Reading binder edits against an SGNH/GDSL hydrolase

A glycine sits in a loop of the binding site, with no side chain to shield its backbone from an approaching helix. It belongs to the target, an SGNH/GDSL hydrolase family protein from Priestia megaterium.

Target sequence: MLKESLQSTYGEDLITTEVYEYTDMTTLEFVKDEAYKQISNEKPDILLFEPFLLNDNGVVGINNTLENITVIMSRLKEKNSELVTILQPSAPVYKAENYPNDVKALEKFSKENGYEYLNHWNVWPDYRSKDILTFLGETSGQPNDKGEQLWAQYLEAYFINSPSEL

Starting minibinder, 83 residues: MKEELKKYAKKLLKKYFDALEKKYDQGPYFEHQIKIIKRLAKKYIDKNDDVDEDDVKKYVKKAVKTFAENTGLKDVDDILELA

Structure prediction before any mutation:
Amino acid sequence: MLKESLQSTYGEDLITTEVYEYTDMTTLEFVKDEAYKQISNEKPDILLFEPFLLNDNGVVGINNTLENITVIMSRLKEKNSELVTILQPSAPVYKAENYPNDVKALEKFSKENGYEYLNHWNVWPDYRSKDILTFLGETSGQPNDKGEQLWAQYLEAYFINSPSEL
Amino acid sequence: MKEELKKYAKKLLKKYFDALEKKYDQGPYFEHQIKIIKRLAKKYIDKNDDVDEDDVKKYVKKAVKTFAENTGLKDVDDILELA
Repeated sequence: MLKESLQSTYGEDLITTEVYEYTDMTTLEFVKDEAYKQISNEKPDILLFEPFLLNDNGVVGINNTLENITVIMSRLKEKNSELVTILQPSAPVYKAENYPNDVKALEKFSKENGYEYLNHWNVWPDYRSKDILTFLGETSGQPNDKGEQLWAQYLEAYFINSPSEL
Repeated sequence: MKEELKKYAKKLLKKYFDALEKKYDQGPYFEHQIKIIKRLAKKYIDKNDDVDEDDVKKYVKKAVKTFAENTGLKDVDDILELA
């Protein structure tokens, strides 16, 4: 089952899928360490990228996050100009009022720059509602098994129902 | 020496974030963010041989102020004065 591994995904055009996880990573570190090279060397056709949006939230700042995403995408397209990039936010966090503004900014950025945007927040309960706690770990505040299943089911439906986007 | 500075940084960060938690009640979100700031503070200490407690305090205060600015938290000056 895919967790933070949803931060990087290869397409399903030939049944090959690679998953990359970067625990506690920020976009600033990802660029500085040139971590994108691990992905670009695989020359993916489709990238599903969760750009560490929650990790960046308090440390990097949304404008710098978006600049770093631009750098990352530029570097990946140097290896494959036909790369299709799908951006997605991190999972919702209960009552975290400041994080949703970054999610809105990512969606706008995606539209403005021609990236596809996977809005998995549509299947979660409202982040302000106690109902979302069914899907989040009590201590971590991150997705529990039910939340991961909810997220993964949305991803499966997205790729099954939109094969022309591959 | 560096281990004592890292312990100091961790205690100071906990002090500030406990105060933020009382004010905003966003425990798991703050726990996530403090984890990242702690890791960056440790990197700062590891990369600088001439860092003392005053330097660490300045670093942590700046990180908390930056966190507040980036996330839209207001009126954190009194929290920053706790140290």

All structures here come from modelling, and every effect on binding is predicted from them rather than measured. The binder's second helix supplies most of the starting interface, while its third rests against that glycine, target G58. Each step edits the baseline, the best binder so far.

What does Q26E/K38L/L73K do? Prediction: binding is stronger. Binder loop residue 26 moves its hydrogen bond from the backbone of target K95 to that of E97, despite the like charges. K73, in another loop, gains a salt bridge to E97 that may offset the repulsion, while position 38 has no lasting contact before or after. The edits share the credit, and all enter the baseline.

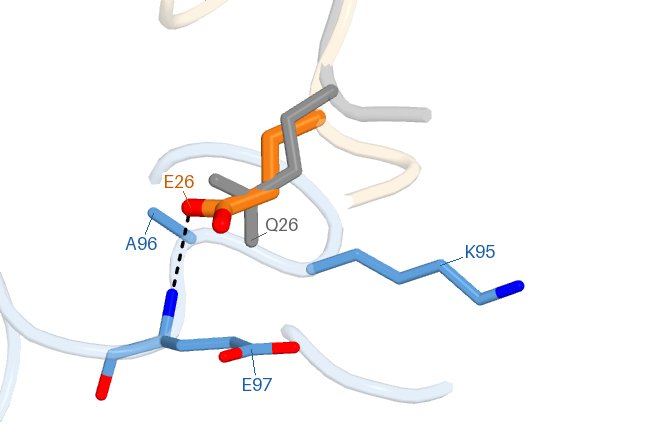
Q26E beside target K95, A96 and E97, with the old side chain gray, the new one orange and the target blue. The close-ups each come from a single predicted structure, whose polar contacts are dashed; only those that persist from model to model count as bonds in the text.

How does Y29K/Q33L/K35R fare? Prediction: binding is much weaker, and the binder cannot be placed reliably. In the baseline's second helix, Y29 lies against target L54, N57 and A96, Q33 hydrogen-bonds to the L54 and N57 backbone, and K35 pairs with target D24. Losing the ring and the amide plausibly costs more than exchanging positive residues.

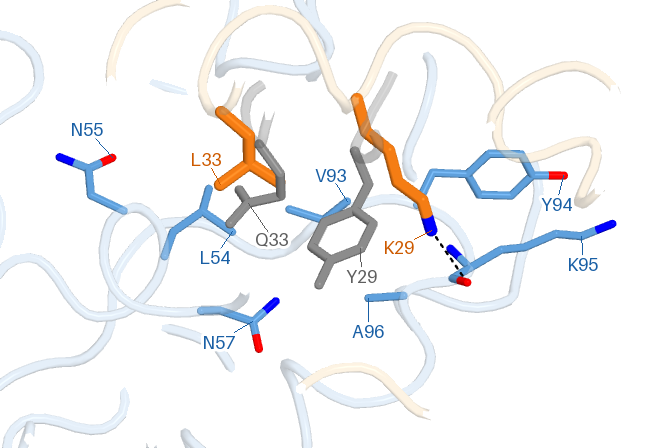
Y29K and Q33L near target L54, N57 and A96.

What follows from G72D? Prediction: it greatly impairs binding. The binder's loop glycine has no steady contact, whereas aspartate grazes target N98, and binder E26 loses its bond to E97. The loop may need glycine's flexibility.

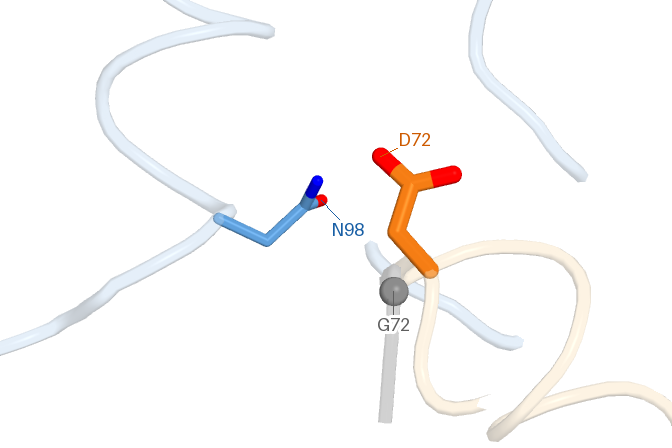
G72D beside target N98.

What about E26L/I36E/K43E? Prediction: binding is far weaker, with no dependable placement. The edits put a charge where binder I36 nestles against target D24, N55 and V59, reverse the charge that pairs with target E29, and remove the side chain bonded to E97. Any of these could contribute.

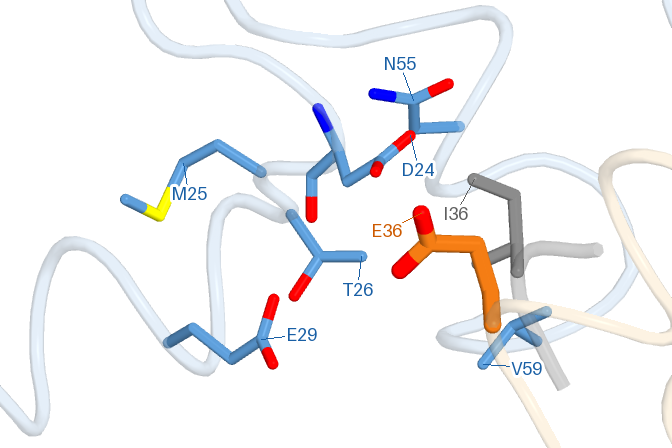
I36E among target D24, E29, N55 and V59.

How does Y24R/R39N/L40F compare? Prediction: binding is weaker. Binder R24 gains a salt bridge to target E97, and F40 extends its position's packing from E29 to T26 and V59. However, N39 offers only a hydrogen bond to D24, giving up arginine's bridge to E29, and binder E26 loses its backbone bond. The losses appear to outweigh the gains.

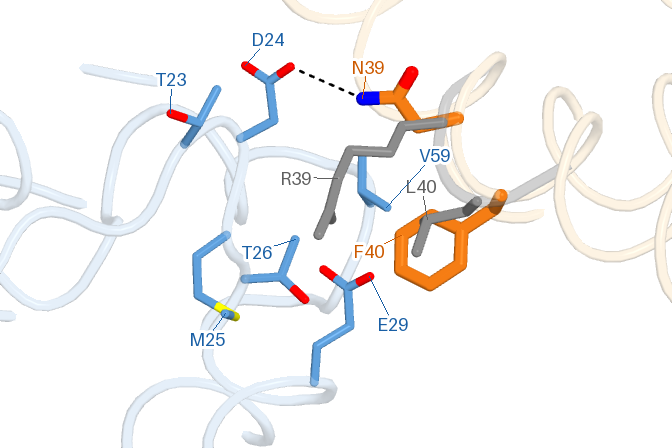
L40F and R39N near target D24, T26, E29 and V59.

What happens with E26S/K35N/K43F? Prediction: binding weakens sharply, and no trustworthy complex emerges. The binder's lysines form salt bridges to target D24 and E29, which neutral replacements cannot do. Serine may also be too short to reach the E97 backbone.

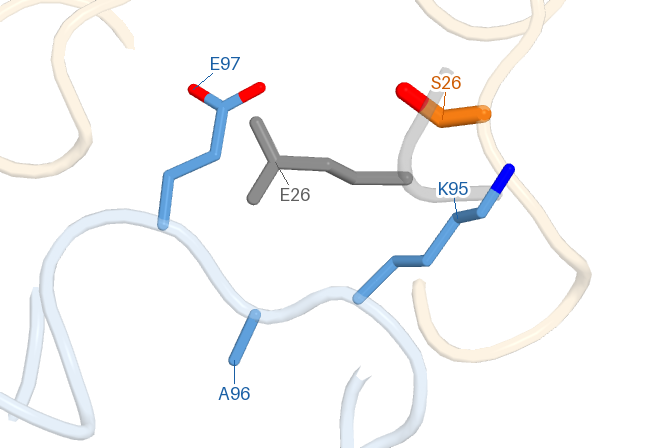
E26S beside target K95, A96 and E97.

Where does D25T/P28T/R39D lead? Prediction: binding is much weaker. The binder shifts, and although T28 settles against target S140 and G141, T25 loses the salt bridge to target K95. D39 abandons the bridge to E29 and sets a negative charge beside target D24, a likely source of repulsion.

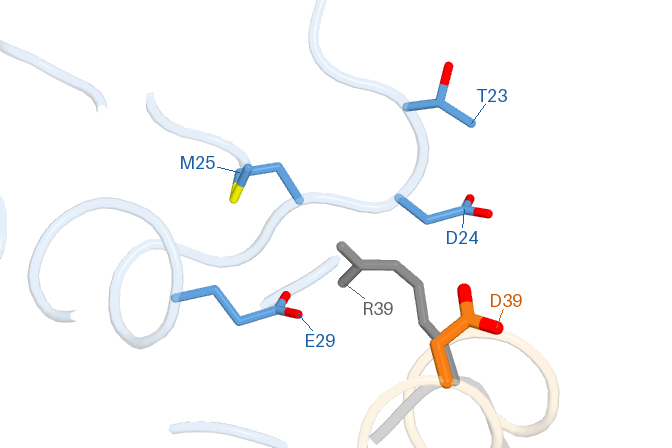
R39D near target D24 and E29.

What does E26D/P28T/I37T change? Prediction: it severely impairs binding. The shorter D26 loses hold of target E97. T28 hydrogen-bonds to the backbone of target T139, which proline only brushes, and T37 still meets V59. Binder Y29 and H32 lose some of their contacts while others form nearby, suggesting a less favorable seating of the helix.

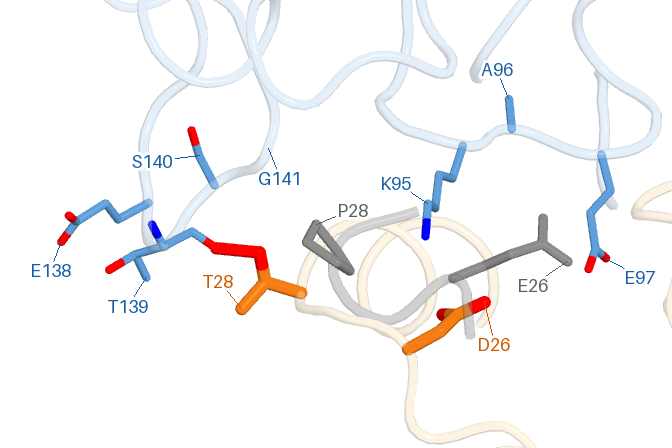
P28T and E26D with target E97, T139 and S140.

How does E26R/Q33E/K43M turn out? Prediction: binding is far weaker, and the binder's position is uncertain. Glutamate at 33 cannot donate hydrogen bonds to the target backbone as glutamine does, and methionine cannot form a salt bridge with E29. Any attraction between R26 and target E97 seems insufficient to compensate.

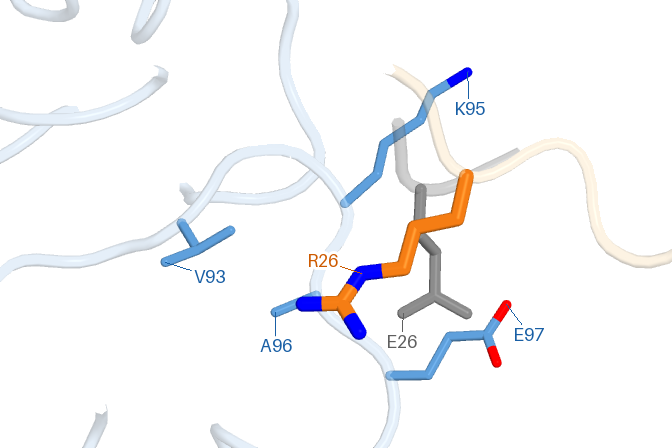
E26R near target V93, K95 and E97.

What comes of E26Q/R39E/F67N? Prediction: binding drops steeply. Q26 returns to the backbone of target K95, and N67, on the third helix, adds a bond to the G58 backbone. But E39 faces target D24 with a like charge and loses the E29 bridge, while binder Q33 loses its backbone bonds. Charge mismatch is again a plausible contributor.

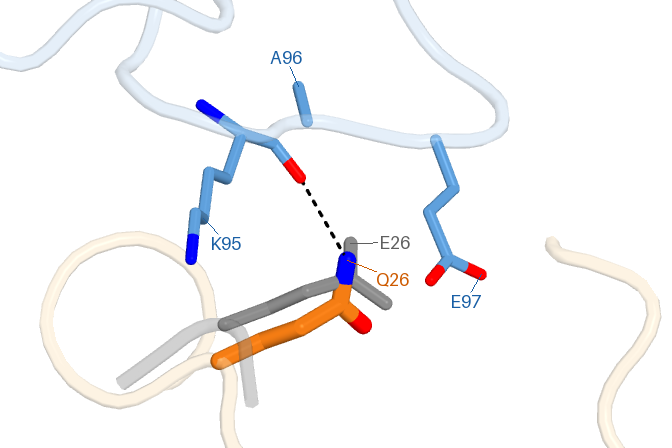
E26Q beside target K95, A96 and E97.

What is the effect of E26H/Q33K/F67Y? Prediction: binding is much weaker. K33 bonds to the backbone of target L54, N55 and N57, and Y67 stays against G58. Yet H26 lets go of E97, binder Y29 loses its N57 bond and A96 packing, and binder H32 no longer rests on L54. Lysine's bonds apparently cannot make up for these losses.

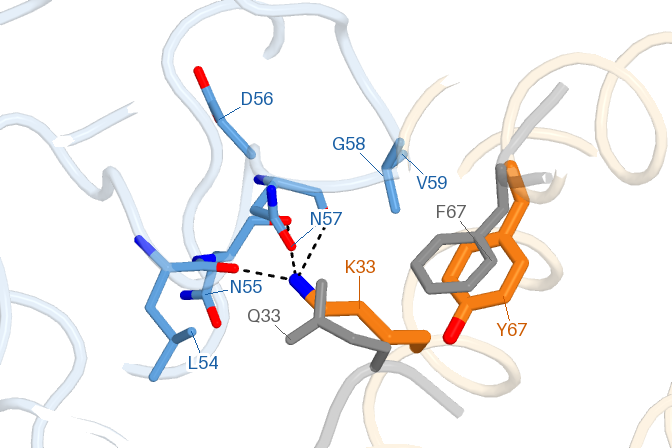
Q33K and F67Y with target L54, N55, N57 and G58.

And K22E? Prediction: binding is essentially unchanged. Neither side chain at this first-helix position keeps contact with the target, which may explain why the charge reversal is tolerated. The baseline retains K22.

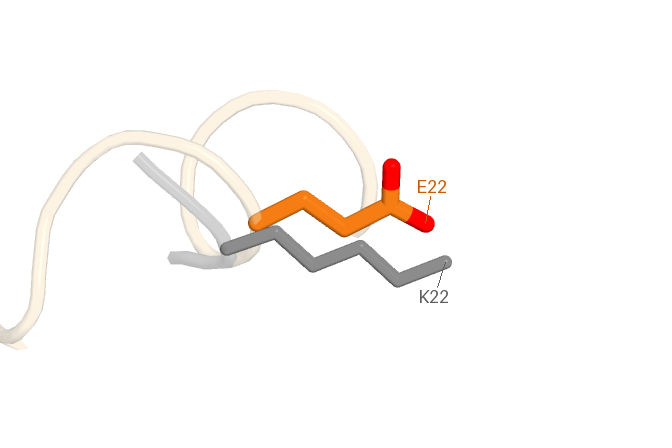
K22E, with no target residue close enough to draw.

What does T66A do? Prediction: it impairs binding considerably. On the third helix, threonine lightly touches target G58 and V59, whereas alanine reaches only G58. Binder N70 gains packing against target G61, but Y29 parts from A96. Threonine may help position the binder despite its faint contacts.

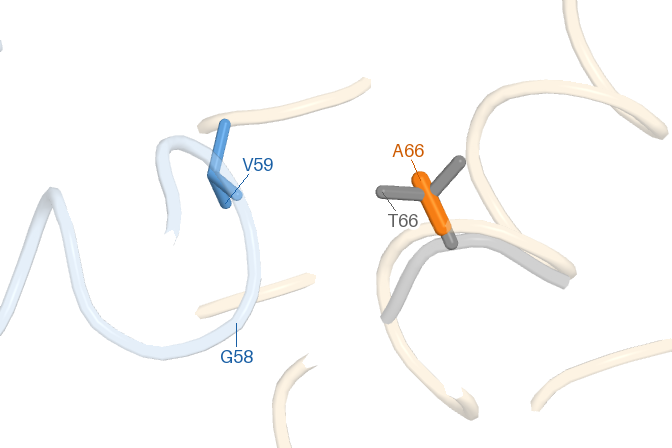
T66A beside target G58 and V59.

How does I34E fare? Prediction: it improves binding. Neither isoleucine nor glutamate at this second-helix position engages the target steadily, so the contacts do not explain the gain. I34E joins the baseline.

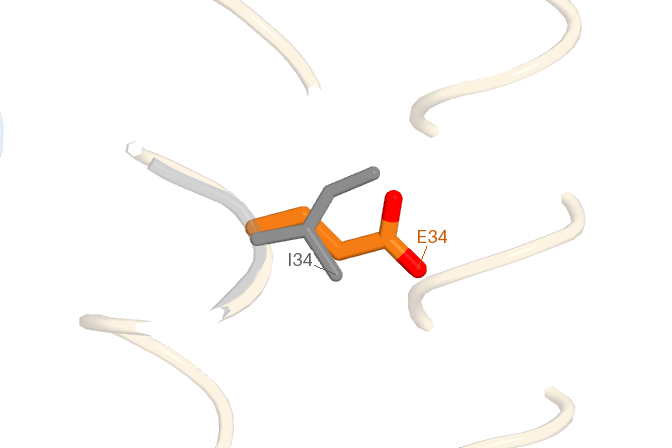
I34E, with no target residue close enough to draw.

What happens with Q33N? Prediction: binding is far weaker. Asparagine keeps the bond to the backbone of target N57 but loses the one to L54, and binder E26 loses its bond to E97. With the same amide on a chain one carbon shorter, reach is the likely problem.

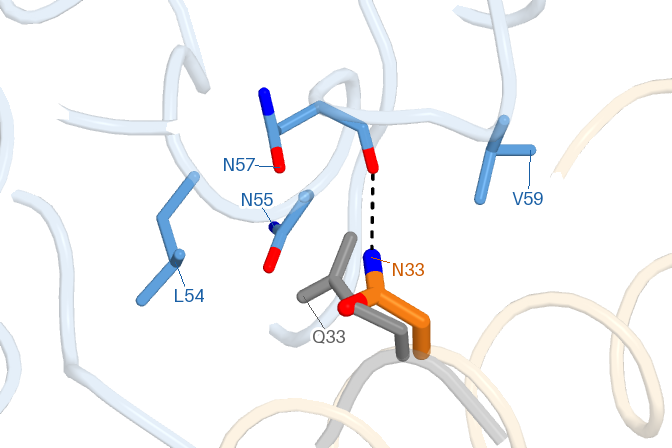
Q33N among target L54, N55, N57 and V59.

What about P28E? Prediction: binding weakens greatly, and the complex cannot be modelled with confidence. Proline, at the beginning of the second helix, only skims target S140 and G141, so its value may lie in holding the backbone's shape.

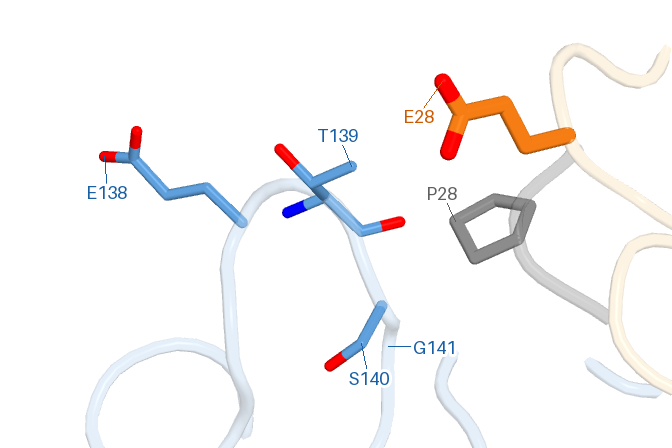
P28E laid onto the earlier design's pose, near target E138, T139, S140 and G141.

The best design carries Q26E/I34E/K38L/L73K, and its predicted binding is much stronger than that of the starting binder.

Final sequence: MKEELKKYAKKLLKKYFDALEKKYDEGPYFEHQEKIILRLAKKYIDKNDDVDEDDVKKYVKKAVKTFAENTGKKDVDDILELA

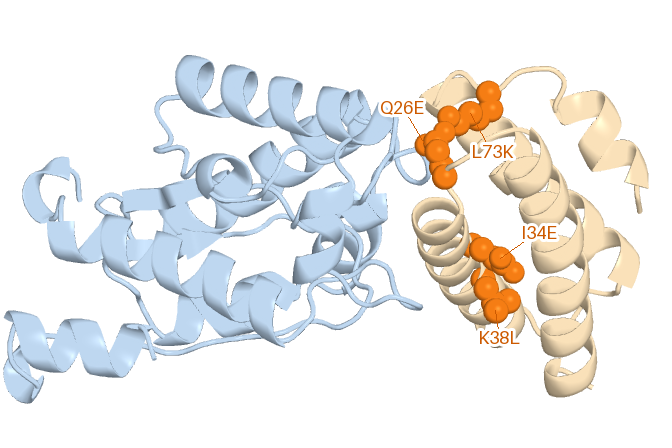
The final complex, with the target pale blue, the binder pale orange and side chains that differ from the start as orange spheres.

The predictions favor a second helix fitted closely to the target stretch from L54 to V59. On the binder, that means an aromatic Y29, a hydrogen-bonding H32, a full-length amide at Q33, and hydrophobic I36 and I37 against V59. They also favor positive K35, R39 and K43 facing the target's acidic D24, E29 and D33. Of these positions, only 33 is tested alone; the rest are inferred from contacts or combined edits.

Around that helix, the favored binder pairs D25 with target K95, reaches the E97 backbone with E26, and lays F67 and N70 against G58. It keeps P28, T66 and G72, and carries E34, although these touch the target little or not at all. The predictions argue against acids facing the acidic patch, shorter side chains where backbone bonds need reach, and trading established salt bridges for extra packing.